Researcher: The target is the de novo designed protein RO2_1: MGSSHHHHHHSSGLVPRGSHMRLVVLIVSNDKKLIEEARKMAEKANLELITVPGSPEEAIRLAQEIAEKAPGPVKVLVLITGSADPDEKTKAKKAAEEARKWNVRVRTVTSPDEAKRWIKEFSEE

The starting nanobody is: QVQLVESGGGSVQAGGSLRLSCAASGVTGPILRMGWFRQAPGKQREFVAAIDVGDGITYYADSVKGRFTITRDNAKNTMYLQMDSLKPEDTAVYYCNAIIRVTRNSADLYWGQGTQVTVSS

How does it sit?

Modeller: The structures are modelled, so every effect on binding is a prediction. Numbering is sequential along each chain, not by antibody convention. CDR3 runs alongside a target strand, with binder N105, A107 and L109 forming backbone hydrogen bonds to target L49 and T51. Binder D108 and R33 form salt bridges with target R39 and E65 respectively, while framework F37 and F47 rest against a target helix.

Researcher: What does Y59->Q + R104->S + L109->K do to the nanobody?

Modeller: Y59 contacts target E65 and K69, R104 grazes E43, and L109 lies against V52. Predicted binding is much weaker, with no reliable pose. Lysine may suit the nonpolar contact poorly, but any of the edits could be responsible.

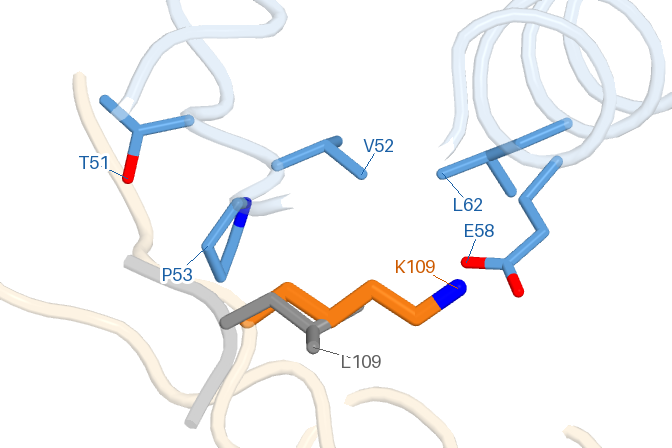
L109->K near target T51 and V52, with the old side chain gray, the new orange and target residues blue. In every panel, a dashed line is a polar contact in that particular model; the description keeps to bonds found in a majority of the models.

Researcher: And L32->A + N105->R?

Modeller: L32 has no stable contact, while N105 hydrogen-bonds to the target backbone at L47 and L49. Predicted binding is stronger, making this the running best. In a shifted pose, R105 lies along target E43, N46 and L47, and binder T103 gains a hydrogen bond to E43. Arginine's reach plausibly helps, though its effect is not isolated.

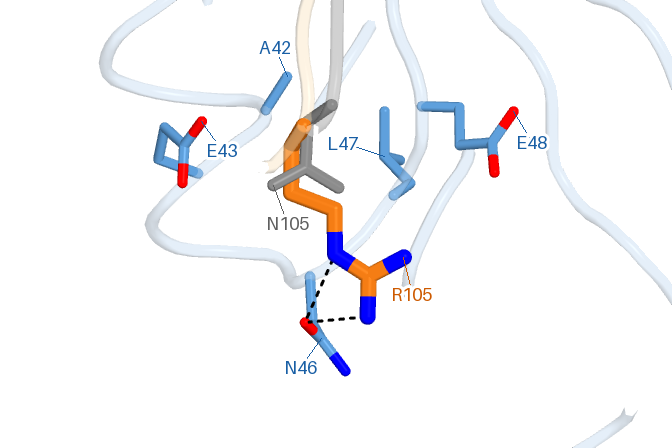
N105->R beside target E43, N46 and L47.

Researcher: What about T103->D + L109->I?

Modeller: T103 bonds to target E43, and L109 now touches T51 and P53. The design has much weaker predicted binding and no dependable placement. Aspartate might repel E43, or isoleucine might fit poorly.

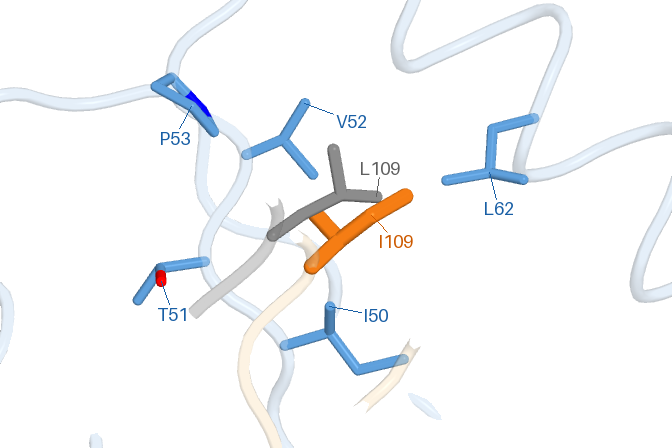
L109->I near target T51 and P53.

Researcher: How does G29->F + R105->N fare?

Modeller: G29 makes no lasting contact, whereas R105 spans target E43, N46 and L47. Predicted binding is weaker. The pose moves, F29 finds no steady partner, and asparagine keeps the L49 backbone bond but loses L47. That supports a benefit from arginine without proving it.

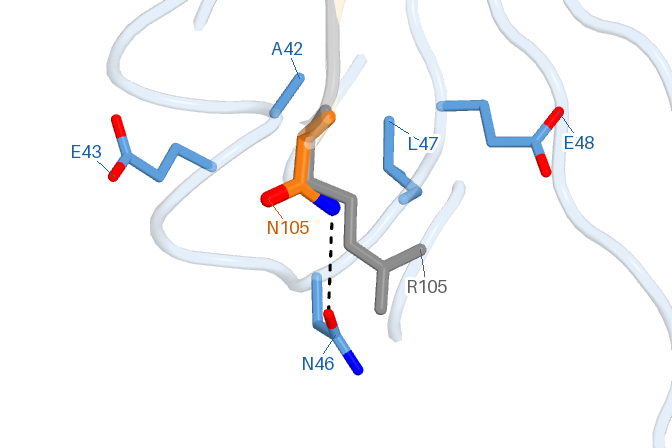
R105->N beside target E43, N46 and L47.

Researcher: And T103->L + L109->I?

Modeller: These replace the residues meeting target E43 and the stretch around T51. Binding is predicted to be far weaker. L103 touches E43 without a hydrogen bond, I109 adds target I50 and L62, and binder S106 leaves target L49. The added nonpolar contacts apparently do not compensate.

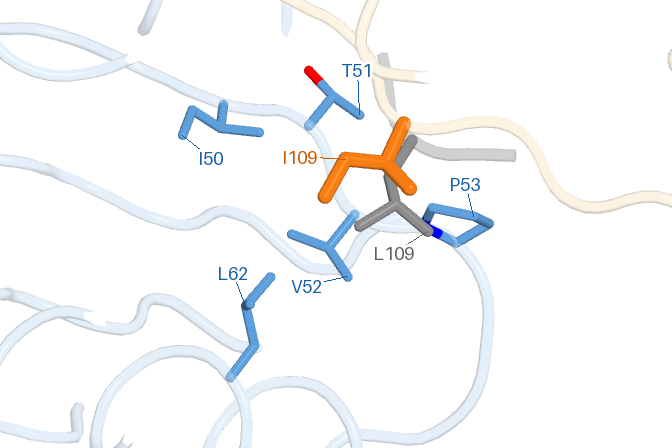
L109->I among target I50, P53 and L62.

Researcher: What happens with S106->D alone?

Modeller: S106 nestles against target R39 and L49. Predicted binding becomes much weaker, and the pose is uncertain. Despite the nearby positive charge, this spot may lack room for a larger, charged side chain.

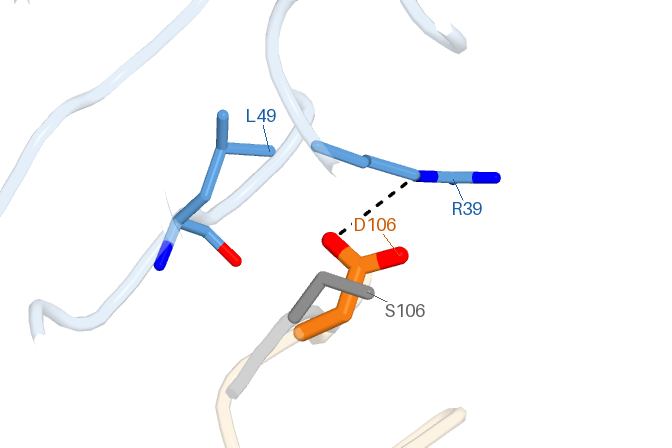
S106->D beside target R39 and L49.

Researcher: And V102->Q + R104->H + A107->Y?

Modeller: V102 brushes target R39, R104 forms a salt bridge with E43, and A107 pairs with the target strand. The result is far weaker predicted binding. Y107 keeps the pairing and reaches target E48 and I50, but the salt bridge disappears and Q102 has no stable partner. The pose shifts, perhaps to accommodate tyrosine.

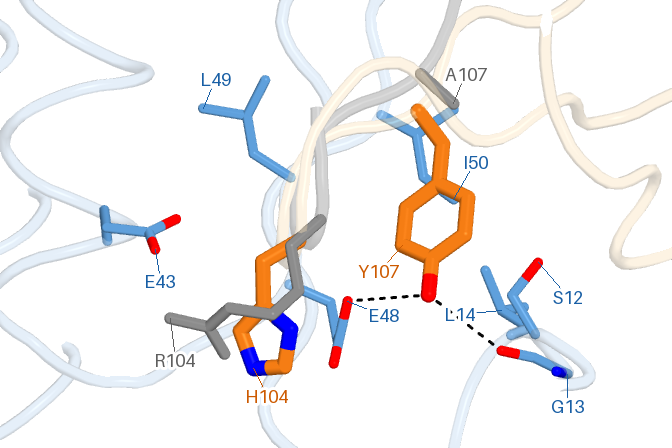
A107->Y + R104->H near target E43, E48 and I50.

Researcher: What does I99->D do?

Modeller: I99 currently rests on target I50. Predicted binding is stronger, so the edit joins the running best. Aspartate only grazes I50, while a changed pose brings binder L109 onto target V52 and binder R33 near the similarly charged target R22. Repositioning may help, but the local contacts do not explain the gain.

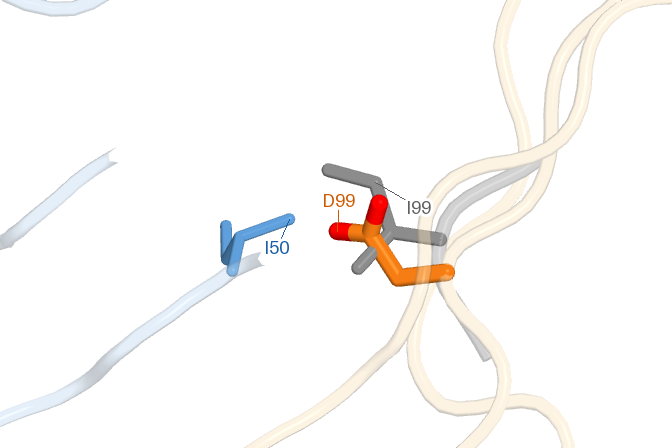
I99->D beside target I50.

Researcher: And L109->I by itself?

Modeller: L109 pairs with target T51 and covers V52 and P53. Predicted binding is much weaker, without a trustworthy pose. Isoleucine is equally greasy but branches closer to the backbone, so shape probably matters here.

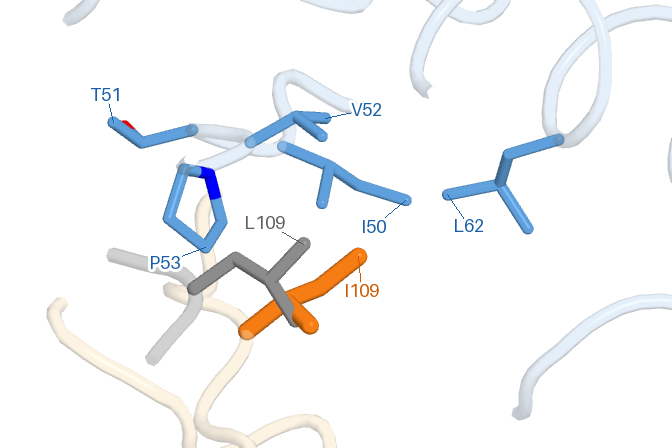
L109->I near target T51, V52 and P53.

Researcher: What about Y59->T + D99->L + S106->R?

Modeller: Y59 now touches target P71, D99 skims I50, and S106 meets R39 and L49. This design has far weaker predicted binding and cannot be placed reliably. Crowding at binder position 106 would fit the earlier aspartate result, though the other edits confound it.

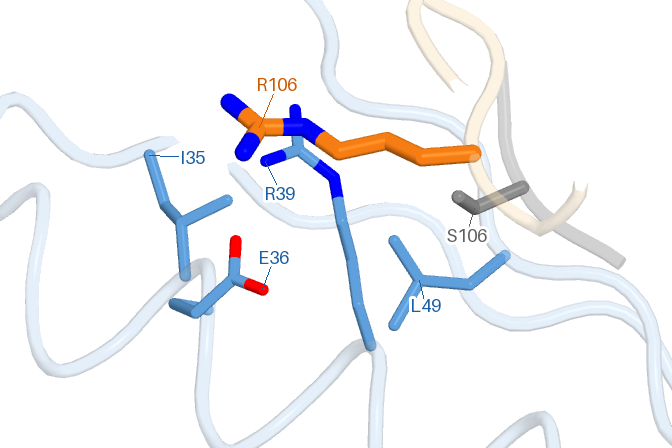
S106->R overlaid on the earlier pose, near target R39 and L49.

Researcher: And V102->W + T103->H?

Modeller: V102 leans on target R39, and T103 bonds to E43. Much weaker binding is predicted, with no settled pose. The rings may be too bulky against this helix.

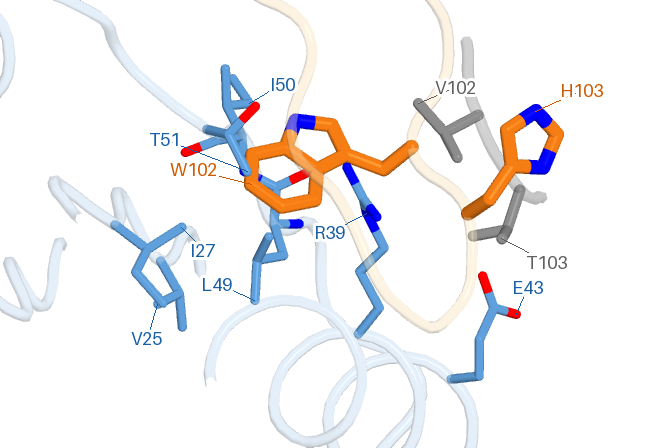
V102->W + T103->H overlaid on the earlier pose, near target R39 and E43.

Researcher: How does D99->S + T103->K + L109->Y fare?

Modeller: The old residues meet target I50, E43 and T51 through P53, respectively. Predicted binding is far weaker. S99 loses contact, K103 forms a salt bridge with target E36, and Y109 adds L62. The shifted pose separates binder F37 from target L62 and binder S106 from target L49, which may outweigh those gains.

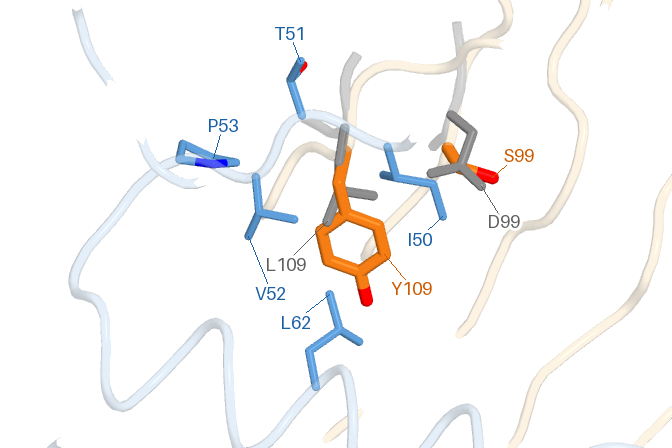
L109->Y + D99->S near target I50, P53 and L62.

Researcher: And Y59->F + R104->V?

Modeller: Y59 sits against target P71, and R104 has a backbone hydrogen bond with E43. Predicted binding comes out much weaker. F59 moves to target K69 and V104 disengages. Framework Q44 and R45 gain polar contacts while F37 and F47 lose packing, apparently a poor exchange.

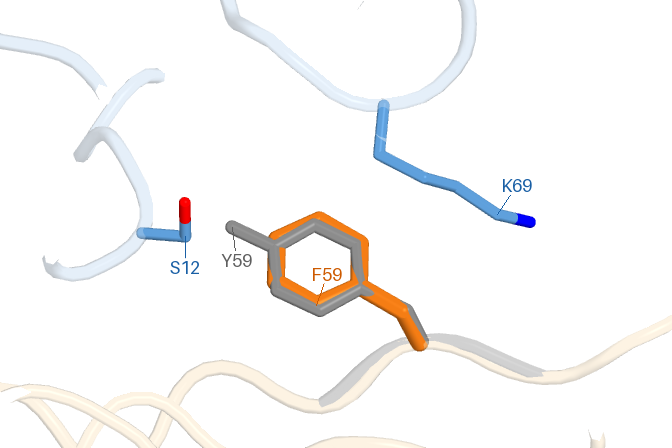
Y59->F near target K69, with the old binder overlaid on the new pose.

Researcher: What does R33->W do?

Modeller: R33 lies near target R22, another positive charge. The edit makes predicted binding much weaker. Tryptophan finds no steady contact, the pose moves, and binder R104 loses its bond with target E43. Arginine may help orient the nanobody despite the apparent repulsion.

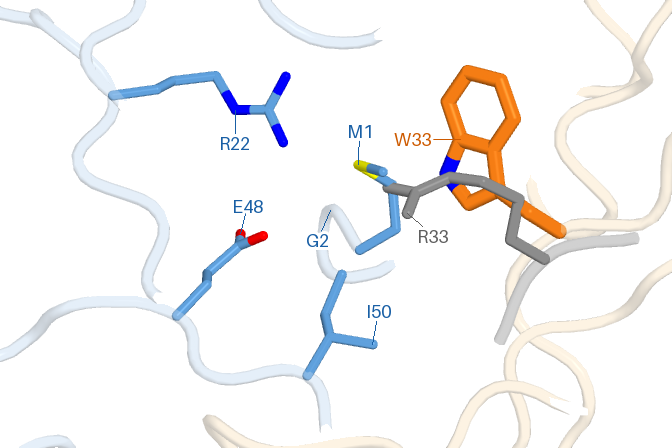
R33->W near target R22, E48 and I50.

Researcher: And I57->F + V102->T + R104->Q?

Modeller: I57 has no consistent partner, while V102 and R104 meet target R39 and E43. Predicted binding is far weaker. The pose is too uncertain for contacts to explain why.

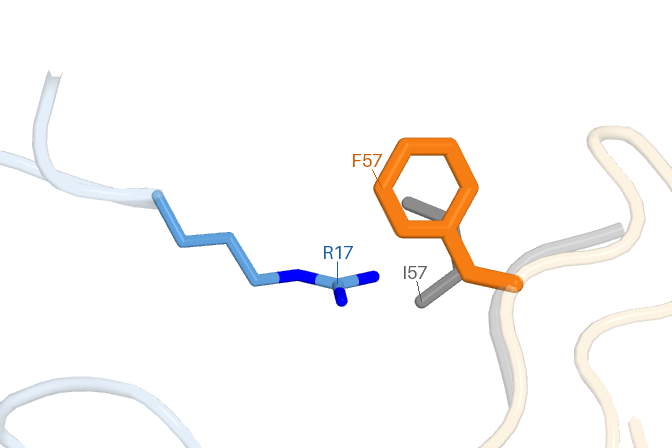
I57->F overlaid on the earlier pose, near target R17.

Researcher: What about R105->L + A107->K?

Modeller: Both old residues pair with the target strand, and R105 also bonds to E43. Weaker binding is predicted. The pairing survives and K107 touches target I50, but binder positions 104 and 105 lose their E43 hydrogen bonds, and binder F37 and Y59 lose packing. Strand pairing alone seems insufficient.

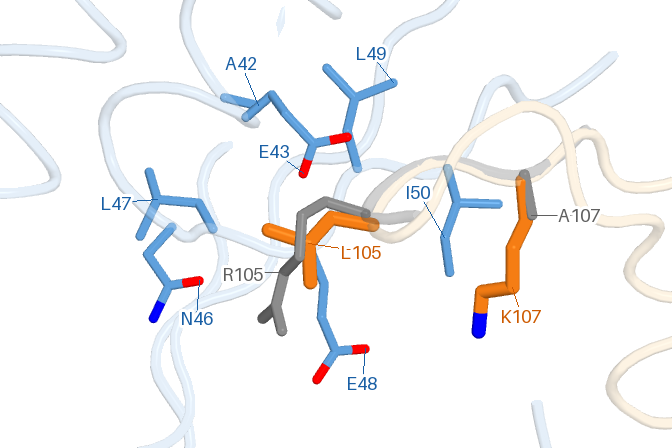
R105->L + A107->K near target E43, L49 and I50.

Researcher: And D52->E + R104->Y + A107->S?

Modeller: D52 has no stable contact, R104 bonds to target E43, and A107 pairs with L49 and T51. Predicted binding is stronger, and this becomes the running best. Y104 and S107 preserve those backbone bonds, E52 brushes target R22, and binder Y59 gains target K69 and A70. Better seating may explain it, but no single edit can take credit.

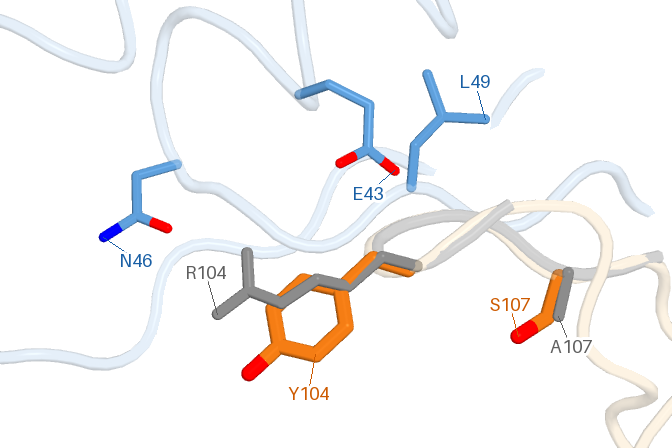
A107->S + R104->Y near target E43, N46 and L49.

Researcher: How does E52->S + D99->S + Y104->W fare?

Modeller: E52 and D99 lightly touch target R22 and I50, and Y104 bonds to E43. Predicted binding is much weaker. Neither serine holds a contact, and W104 simply rests against E43. Binder R105 loses its E43 bond and Y59 its new packing, so the cost may be spread across the interface.

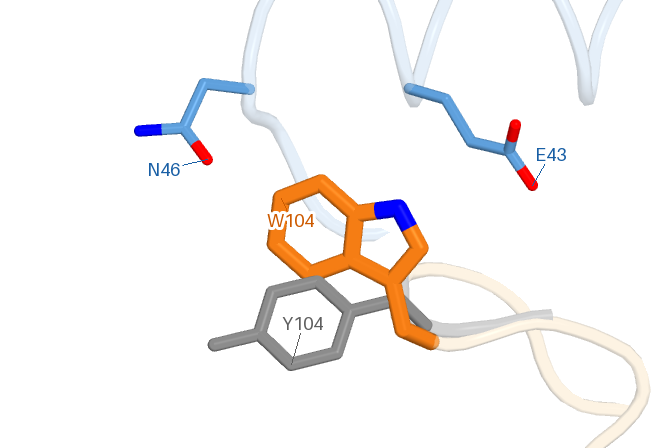
Y104->W beside target E43 and N46.

Researcher: Which design is best overall?

Modeller: The one carrying L32->A + D52->E + I99->D + R104->Y + N105->R + A107->S, with predicted binding much stronger than the start: QVQLVESGGGSVQAGGSLRLSCAASGVTGPIARMGWFRQAPGKQREFVAAIEVGDGITYYADSVKGRFTITRDNAKNTMYLQMDSLKPEDTAVYYCNADIRVTYRSSDLYWGQGTQVTVSS

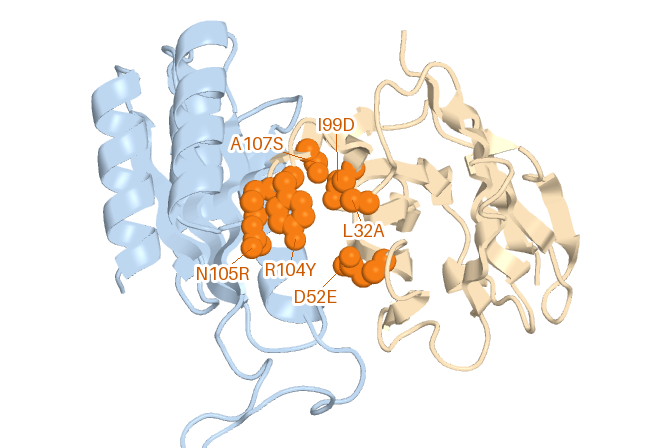
The final complex, with the target pale blue, the binder pale orange and changed side chains as orange spheres.

Researcher: What does this target want from a binder?

Modeller: The predictions favor backbone pairing from binder positions 105, 107 and 109 to target L49 and T51. Along that stretch they favor long arginine at 105, small residues at 106 and 107, and leucine at 109 against target V52 and P53. Binder V102 and D108 meet target R39, while T103, Y104 and R105 hydrogen-bond with target E43. The binder's aromatic F37, F47 and Y59 cover the target from L62 to P71, although F37, F47 and D108 are never varied.

They also favor aspartate over isoleucine at binder position 99, and keeping R33, which ends in a salt bridge with target E48. The clearest edits to avoid are L109->I, S106->D and R33->W. Combined edits also caution against replacing T103, or adding contacts at the expense of the existing packing and E43 bonds.